# Side-chain replacements in a minibinder against a Bacillus infantis DUF6906 protein

The target is a DUF6906 domain-containing protein from Bacillus infantis; the sequence used may be just one domain of it. The binding site spans several strands and their neighbouring loops and short helical stretches.

Target sequence: MSEEKKKRNKSEFPRWIELTYYDEKTGGILKYTGSAGDPNALFNLFDRLNLRKADVVQIFSNEHLIGEEEKNKLFDWVDKKRREKAEQMKNGKSPSRKQKEALQQANLDPAKHLIVKNLTKELHVINIETQRVAVIPA

Starting binder, 75 residues: QEKKLSDEDQKIIEEVVKQMQAFVAHMRKKKGFKKARLKELIKDLAERNPQRPEFKGIVGEDVKERFQEILKELD

In silico complex, binder last:
């Protein structure tokens, strides 16, 4: 049974995302437009903008307004990913020699990443400076 | 002319209005946020929403009217 079919923002990628949100740093309403090519990119976008559900007025995905129910599910997923990221930062492991090579081949700095999952065909890694997650070939 | 909205159009309008109402309630709780700024934001969105393709025509006008009602109730 594929778990990807049950995730928020399932296999409907890439997505063109348009956001209208309150930004505490500027005290104003900002608009963001851009694409997310996969679920990790979507999470990284929401995390980079420090988005909280209550601060977001409108979300459009591929030009369709995200309704309140889907918005709730999306931010529940974002919150779950944030908690997982915090645990990964605490429990991540330094890359082995082979894993450093895999990081380099993916154009990632081995000195700035921890290994979160070491699977047969892929590595899940987190950047210790940006806290961004990525999945790369093993 | 027609004030009949499809079920889909009415659903869009109600979701947009609900989202704005929730945002207004949230912003009123923030320390230091001024009511005048919230009014300015609502006015801006009331004018920009009807310009979007899915809000053109009567859907956009209804959304704008609903936002103007929210704006008046802030006083």
């Amino acid at each position: 049974m594929s778990e990807e079919k049950k995730k928020r923002n399932k296999s409907e990628f890439p997505r063109w995302i348009e956001l209208t949100y309150y930004d505490e740093k500027t005290g104003g309403i900002l608009k963001y437009t851009g694409s997310a090519g996969d679920p990790n990119a979507l999470f990284n976008l929401f995390d980079r903008l420090n988005l909280r559900k209550a601060d977001v007025v409108q979300i459009f995905s591929n030009e369709h307004l995200i309704g309140e129910e889907e918005k709730n599910k999306l931010f529940d997923w974002v919150d779950k990913k944030r908690r997982e990221k915090a645990e990964q930062m605490k429990n991540g492991k330094s890359p082995s020699r082979k894993q450093k090579e895999a990081l380099q081949q993916a154009n990632l700095d081995p000195a700035k990443h921890l290994i979160v999952k070491n699977l047969t065909k892929e590595l899940h890694v987190i950047n210790i400076e940006t806290q961004r997650v990525a999945v790369i070939p093993a | 002319q027609e004030k009949k909205l499809s079920d889909e159009d009415q659903k869009i309008i109600e979701e947009v209005v609900k989202q704005m109402q929730a945002f207004v309630a949230h912003m009123r709780k923030k320390k230091g946020f001024k009511k005048a700024r919230l009014k300015e934001l609502i006015k801006d969105l009331a004018e920009r929403n009807p310009q979007r393709p899915e809000f053109k025509g009567i859907v956009g006008e209804d959304v704008k009217e609903r936002f103007q009602e929210i704006l008046k109730e802030l006083d």

All structures and binding effects here are computed, not measured, and may be mistaken.

The binder meets the site with two helices and the loop after each. Every candidate is built from, and compared with, the best design so far, called the reference. Replacements are always in the binder.

## Phe23 to His, Leu41 to Arg and Glu54 to Arg

This candidate ranks far worse. In the reference, Phe23 lies against target Tyr22, Ile29, Asp55 and Val57, Leu41 touches target Ile29, and Glu54 hydrogen-bonds to the backbone of target Leu65. The new complex cannot be modelled reliably. Making two hydrophobic contacts polar is plausibly costly, but the three effects cannot be separated.

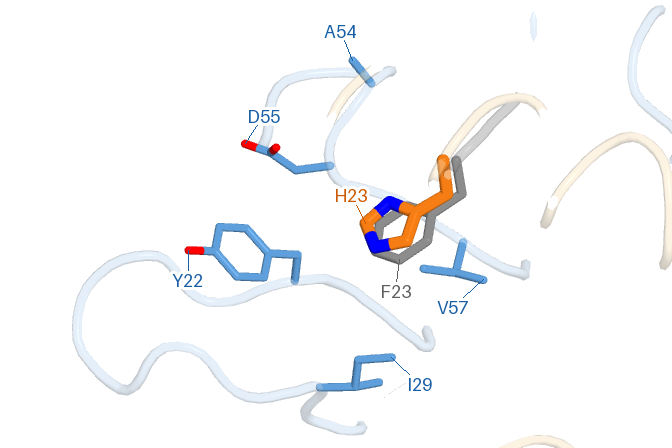
Phe23 to His near target Tyr22, Ile29 and Val57, with the old side chain gray, the new one orange and target residues blue. Only one of the repeated predictions is pictured each time, with dashes for its possible hydrogen bonds; the description keeps to bonds found in a majority of the models.

## Arg37 to Gln

Predicted binding is improved. Arg37, in the second helix, only grazes target Gly27, whereas the shorter, neutral Gln hydrogen-bonds to its backbone. Glycine has no side chain, so a backbone bond is a natural way to engage it. This candidate becomes the reference.

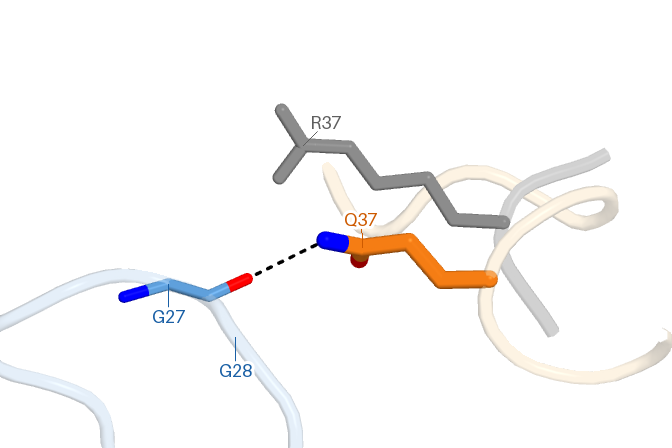
Arg37 to Gln beside target Gly27 and Gly28.

## Lys4 to Val, Phe33 to Leu and Arg52 to Tyr

The combination ranks better and is carried forward. Position 4 has no lasting target contact either way. Leu33 keeps the loop's contact with target Tyr22 and adds Ile29. Tyr52 trades a salt bridge to target Glu18 for a hydrogen bond, and rests against target Glu18, Phe60 and Glu63. Both loop replacements broaden contact, though neither can be credited alone.

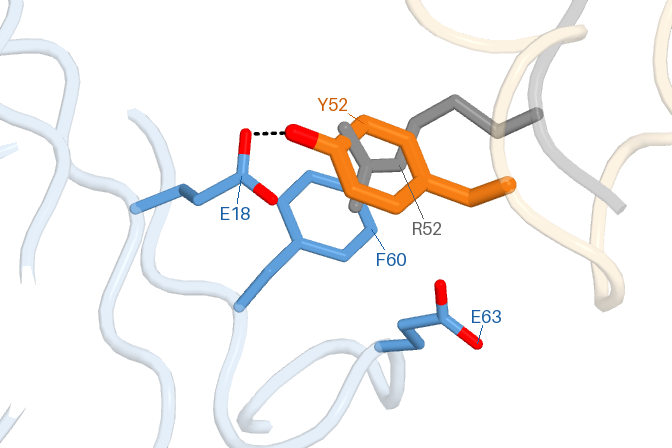
Arg52 to Tyr among target Glu18, Phe60 and Glu63.

## Val16 to Leu, Leu41 to Asn and Tyr52 to Arg

Together these are predicted to impair binding greatly. Leu16 fits more closely against target Gln58 and Leu65, and Asn41 bonds to the backbone of target Gly27. Arg52 recovers its salt bridge to target Glu18, but loses target Glu63 and sits near the like charge of target Lys31. The added contacts evidently do not compensate, and the reference stands.

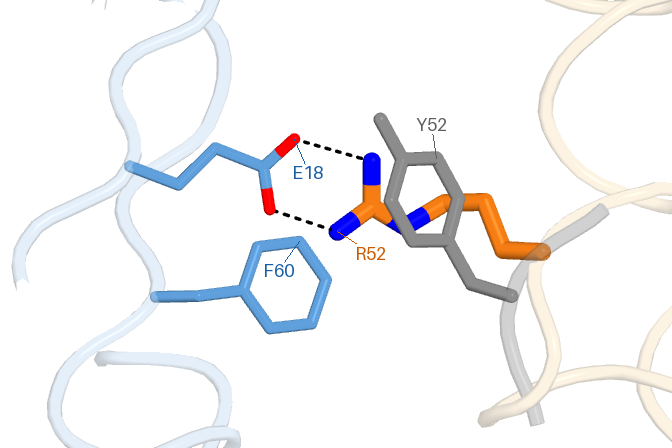
Tyr52 to Arg near target Glu18 and Phe60, with the old binder overlaid on the new pose.

## Leu41 to Asn

Alone, this replacement gives a much poorer predicted binder. Asn still touches target Ile29, but an amide is a poor partner for that hydrocarbon side chain. Binder Met20 and Leu45 also lose target Val57, and Leu33 loses target Tyr22. Leu41 seems to support a wider hydrophobic cluster, and its loss could explain much of the previous result.

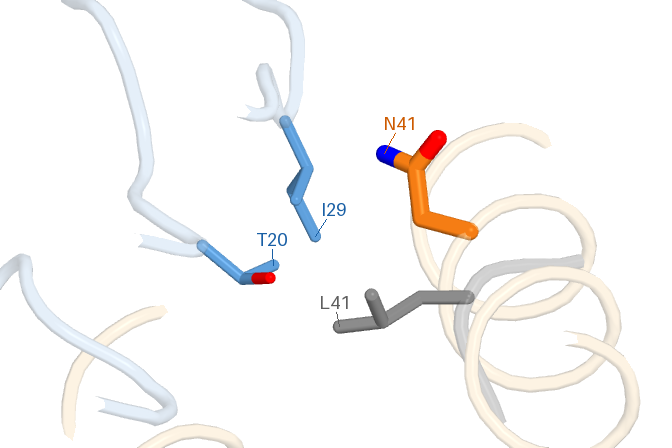
Leu41 to Asn beside target Thr20 and Ile29.

## Lys30 to Arg, Leu41 to Asn and Asp44 to Tyr

Predicted binding is sharply reduced. Arg30 keeps the salt bridges that Lys makes to target Glu24 and Asp55, and Tyr44 gains a contact with target Ile29. Yet binder Met20 and Leu33 again lose their holds on target Val57 and Tyr22. Asn41 is the likely liability, and its companions do not rescue it.

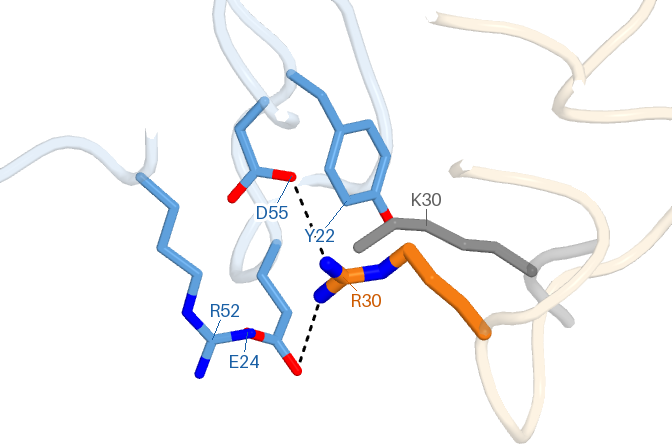
Lys30 to Arg among target Tyr22, Glu24, Arg52 and Asp55.

## Val16 to Leu and Met27 to Gln

The pair ranks worse. Gln27 touches target Tyr22 just as Met does. Leu16 presses against target Gln58 and Leu65, which Val only skims, while binder Met20 and Leu45 lose target Val57. The larger residue may hold the helices off the strand, though this candidate does not isolate it.

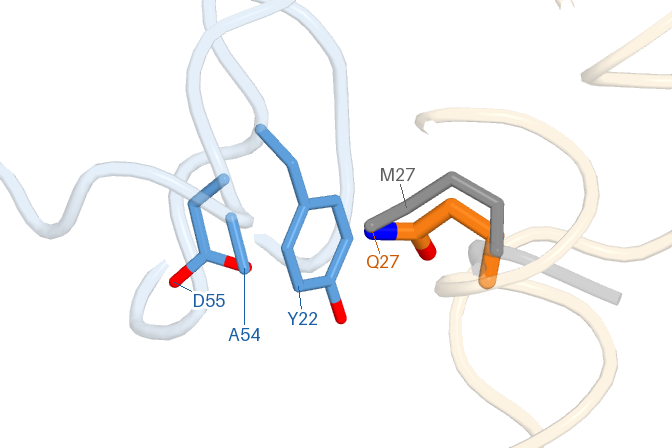
Met27 to Gln near target Tyr22, Ala54 and Asp55.

## Gln19 to Asn

This replacement is expected to reduce affinity. Gln19, in the first helix, hydrogen-bonds to the backbone of target Ile66. Asn carries the same amide on a chain one carbon shorter and merely brushes that loop, so reach appears to matter.

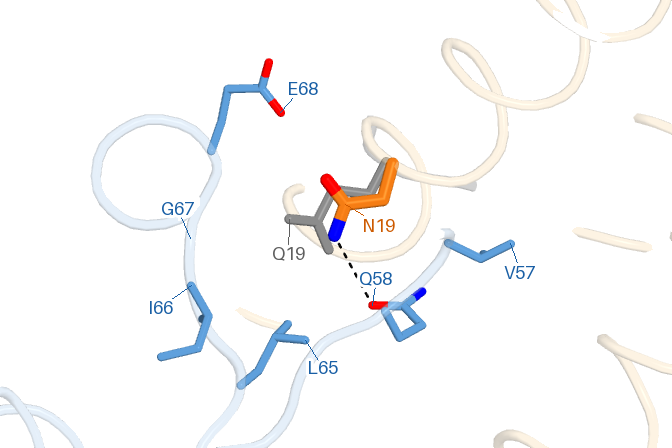
Gln19 to Asn beside target Val57, Leu65, Ile66 and Glu68.

## Leu41 to Phe and Pro53 to Tyr

The candidate is a poorer predicted binder. Phe41 extends from target Ile29 to Tyr22 and Gly28, and Tyr53 moves from target Glu63 to Gln58 and Phe60. Meanwhile, binder Leu45 loses target Val57 and Gln58, and Leu33 loses target Tyr22. The rings may gain their contacts by displacing better-fitting ones.

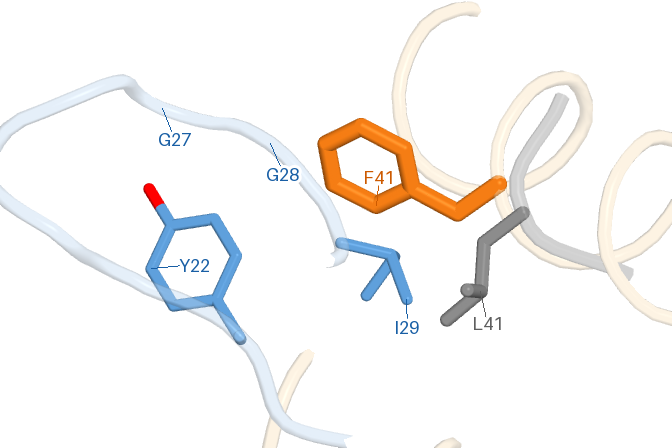
Leu41 to Phe near target Tyr22, Gly28 and Ile29, with the old binder overlaid on the new pose.

## Ala22 to Ile and Met27 to Gln

These replacements are predicted to improve binding, and both enter the reference. Ala22 has no stable contact, whereas the larger Ile reaches target Glu68. Gln27 stays against target Tyr22, and binder Leu33 adds target Gly28. Since Gln27 is tolerated here, Leu16 becomes the likelier cause of the earlier pair's decline.

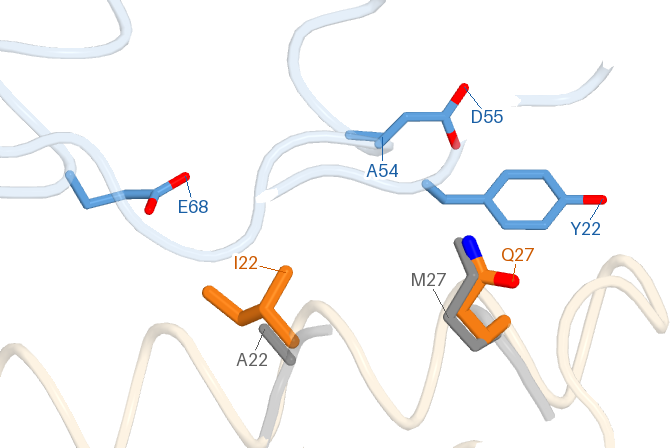
Ala22 to Ile and Met27 to Gln, with target Tyr22, Ala54, Asp55 and Glu68.

## Glu54 to His

Predicted binding is reduced. His keeps the contact with target His64 and the bond to the backbone of target Leu65, but loses the hydrogen bond Glu makes to His64. A carboxylate probably complements that histidine better than a second imidazole does.

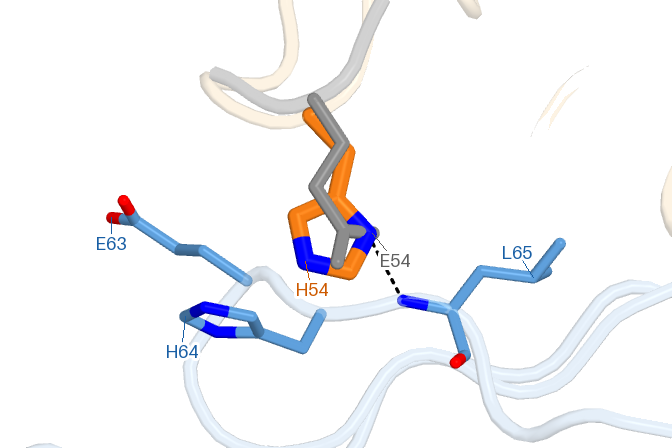
Glu54 to His beside target Glu63, His64 and Leu65.

## Gln27 to Met

The reversion ranks worse, showing that Gln27 contributes in this background. Both residues touch target Tyr22, so their own contacts do not explain the difference. With Met, binder Leu33 loses target Gly28 and Ile29, which suggests an indirect effect on the loop.

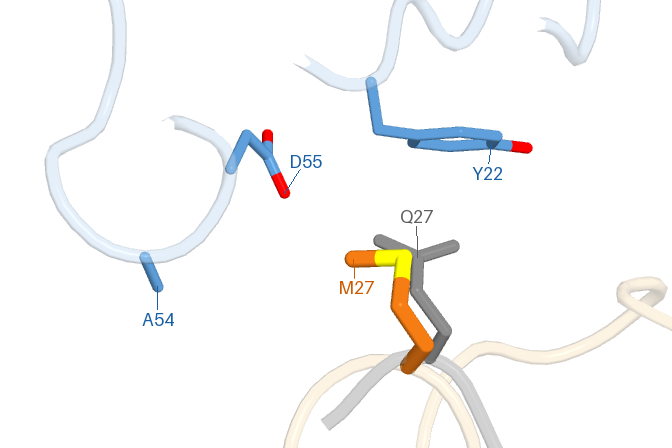
Gln27 to Met near target Tyr22, Ala54 and Asp55.

## Gln27 to Met, Leu33 to Phe and Arg48 to Leu

This set is expected to reduce affinity. Phe33 touches only target Tyr22, and binder Gln37 loses its bond to target Gly27. Leu48 removes a like-charge approach to target Lys31 but makes little contact of its own. Met27 is already unfavorable alone, so the other effects remain uncertain.

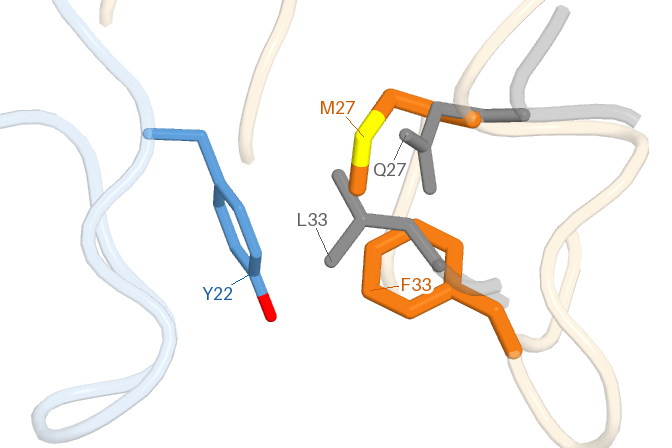
Leu33 to Phe and Gln27 to Met beside target Tyr22, with the old binder overlaid on the new pose.

## Glu15 to Arg, Leu45 to Gln and Glu54 to Gln

Predicted binding falls steeply. Arg15 removes a like-charge pairing with target Glu68 but also loses the bond to its backbone. Gln45 gives up target Val57 and Gln58, and Gln54 loses the hydrogen bonds to target His64 and Leu65. Any of these losses could contribute.

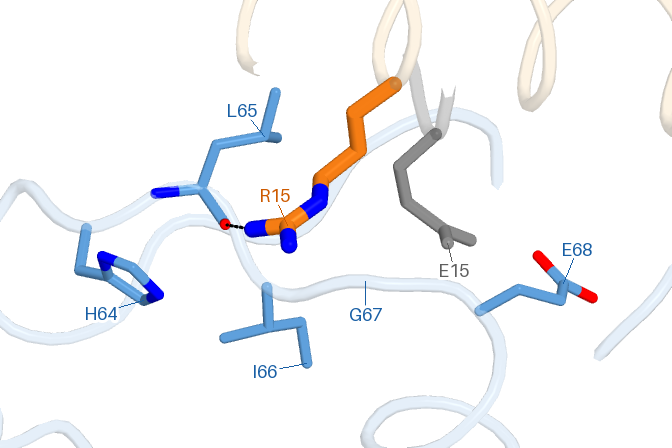
Glu15 to Arg along the target segment from His64 to Glu68.

## Phe23 to Ile and Leu45 to Thr

This candidate ranks much worse and yields no dependable model of the complex. In the reference, Phe23 spans target Tyr22, Ile29 and Asp55 through Val57, with Leu45 also against target Val57. Two smaller, beta-branched residues probably leave this patch underfilled.

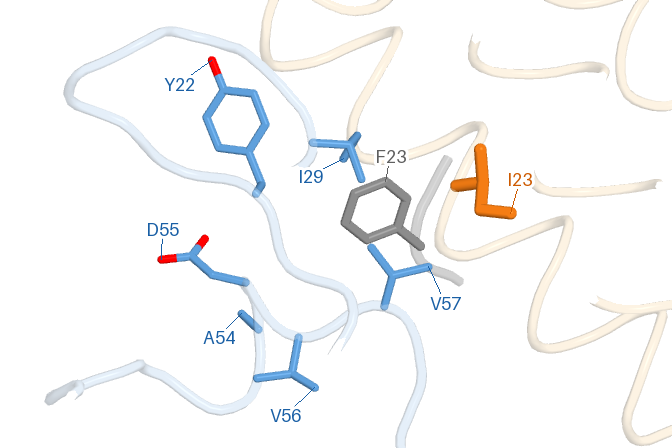
Phe23 to Ile among target Tyr22, Ile29, Asp55, Val56 and Val57.

## Leu33 to Ala

The single replacement is predicted to impair binding severely, and the binder's placement becomes uncertain. Leu33 covers target Tyr22, Gly28 and Ile29. A methyl group is presumably too small to do the same.

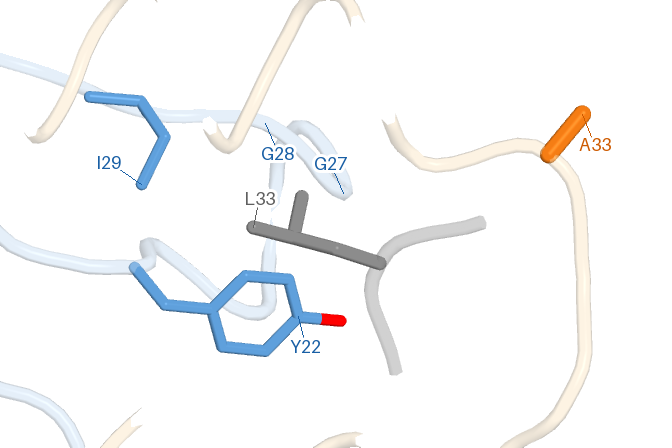
Leu33 to Ala near target Tyr22, Gly28 and Ile29, with the candidate overlaid on the earlier design's pose.

## Phe23 to Tyr and Phe55 to Met

The result is a far poorer predicted binder. Tyr23 keeps target Asp55 through Val57 but loses Tyr22 and Ile29, and binder His26 no longer bonds to target Asp55. Met55 loses the ring's contacts with target Phe60 and Leu65. Either the added hydroxyl or the missing ring could be responsible.

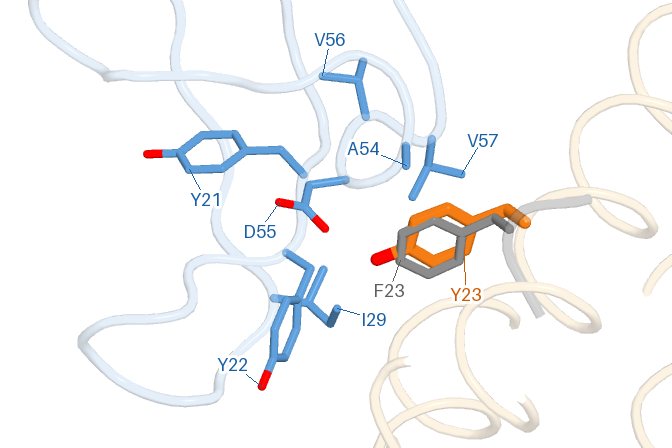
Phe23 to Tyr among target Tyr22, Ile29, Asp55, Val56 and Val57.

## The final design and what the target wants

The best design is the reference established by Ala22 to Ile and Met27 to Gln. It also carries Lys4 to Val, Phe33 to Leu, Arg37 to Gln and Arg52 to Tyr. It ranks far better than the start, and its interface is predicted with confidence.

Final sequence: QEKVLSDEDQKIIEEVVKQMQIFVAHQRKKKGLKKAQLKELIKDLAERNPQYPEFKGIVGEDVKERFQEILKELD

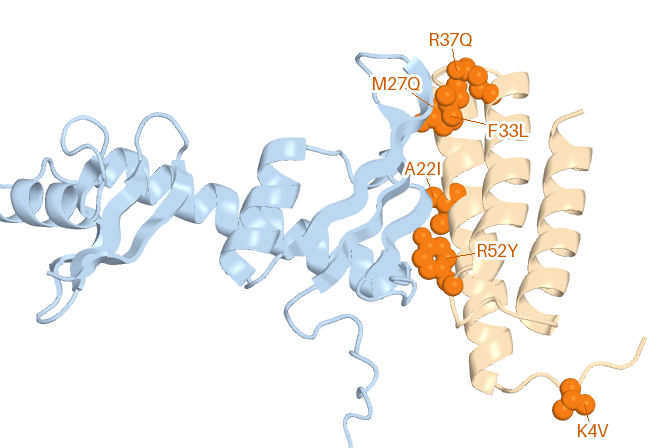
The final complex, with the target pale blue, the binder pale orange and side chains that differ from the start as orange spheres.

The predictions favor a closely fitted hydrophobic centre: binder Phe23, Leu33, Leu41 and Leu45 over target Tyr22, Ile29 and Val57. The evidence is clearest for Leu33 and Leu41, each tested alone. Near target Phe60, the preferred design has aromatic binder Tyr52 and Phe55, although these were varied only in combinations.

Around that centre, the predictions favor polar groups with the right reach. Binder Gln19 and Gln37 bond to the target backbone at Ile66 and Gly27, and binder Glu54 pairs with target His64. Binder position 27 does better as Gln than Met, alongside Ile22, while Lys30 meets the target's acidic Glu24 and Asp55.

The changes to avoid are shrinking the central side chains or making them polar, shortening Gln19 and giving up the acid at binder position 54. Extra bulk at binder positions 16 and 41 is also suspect, since those candidates gain local contacts while losing others on target Val57.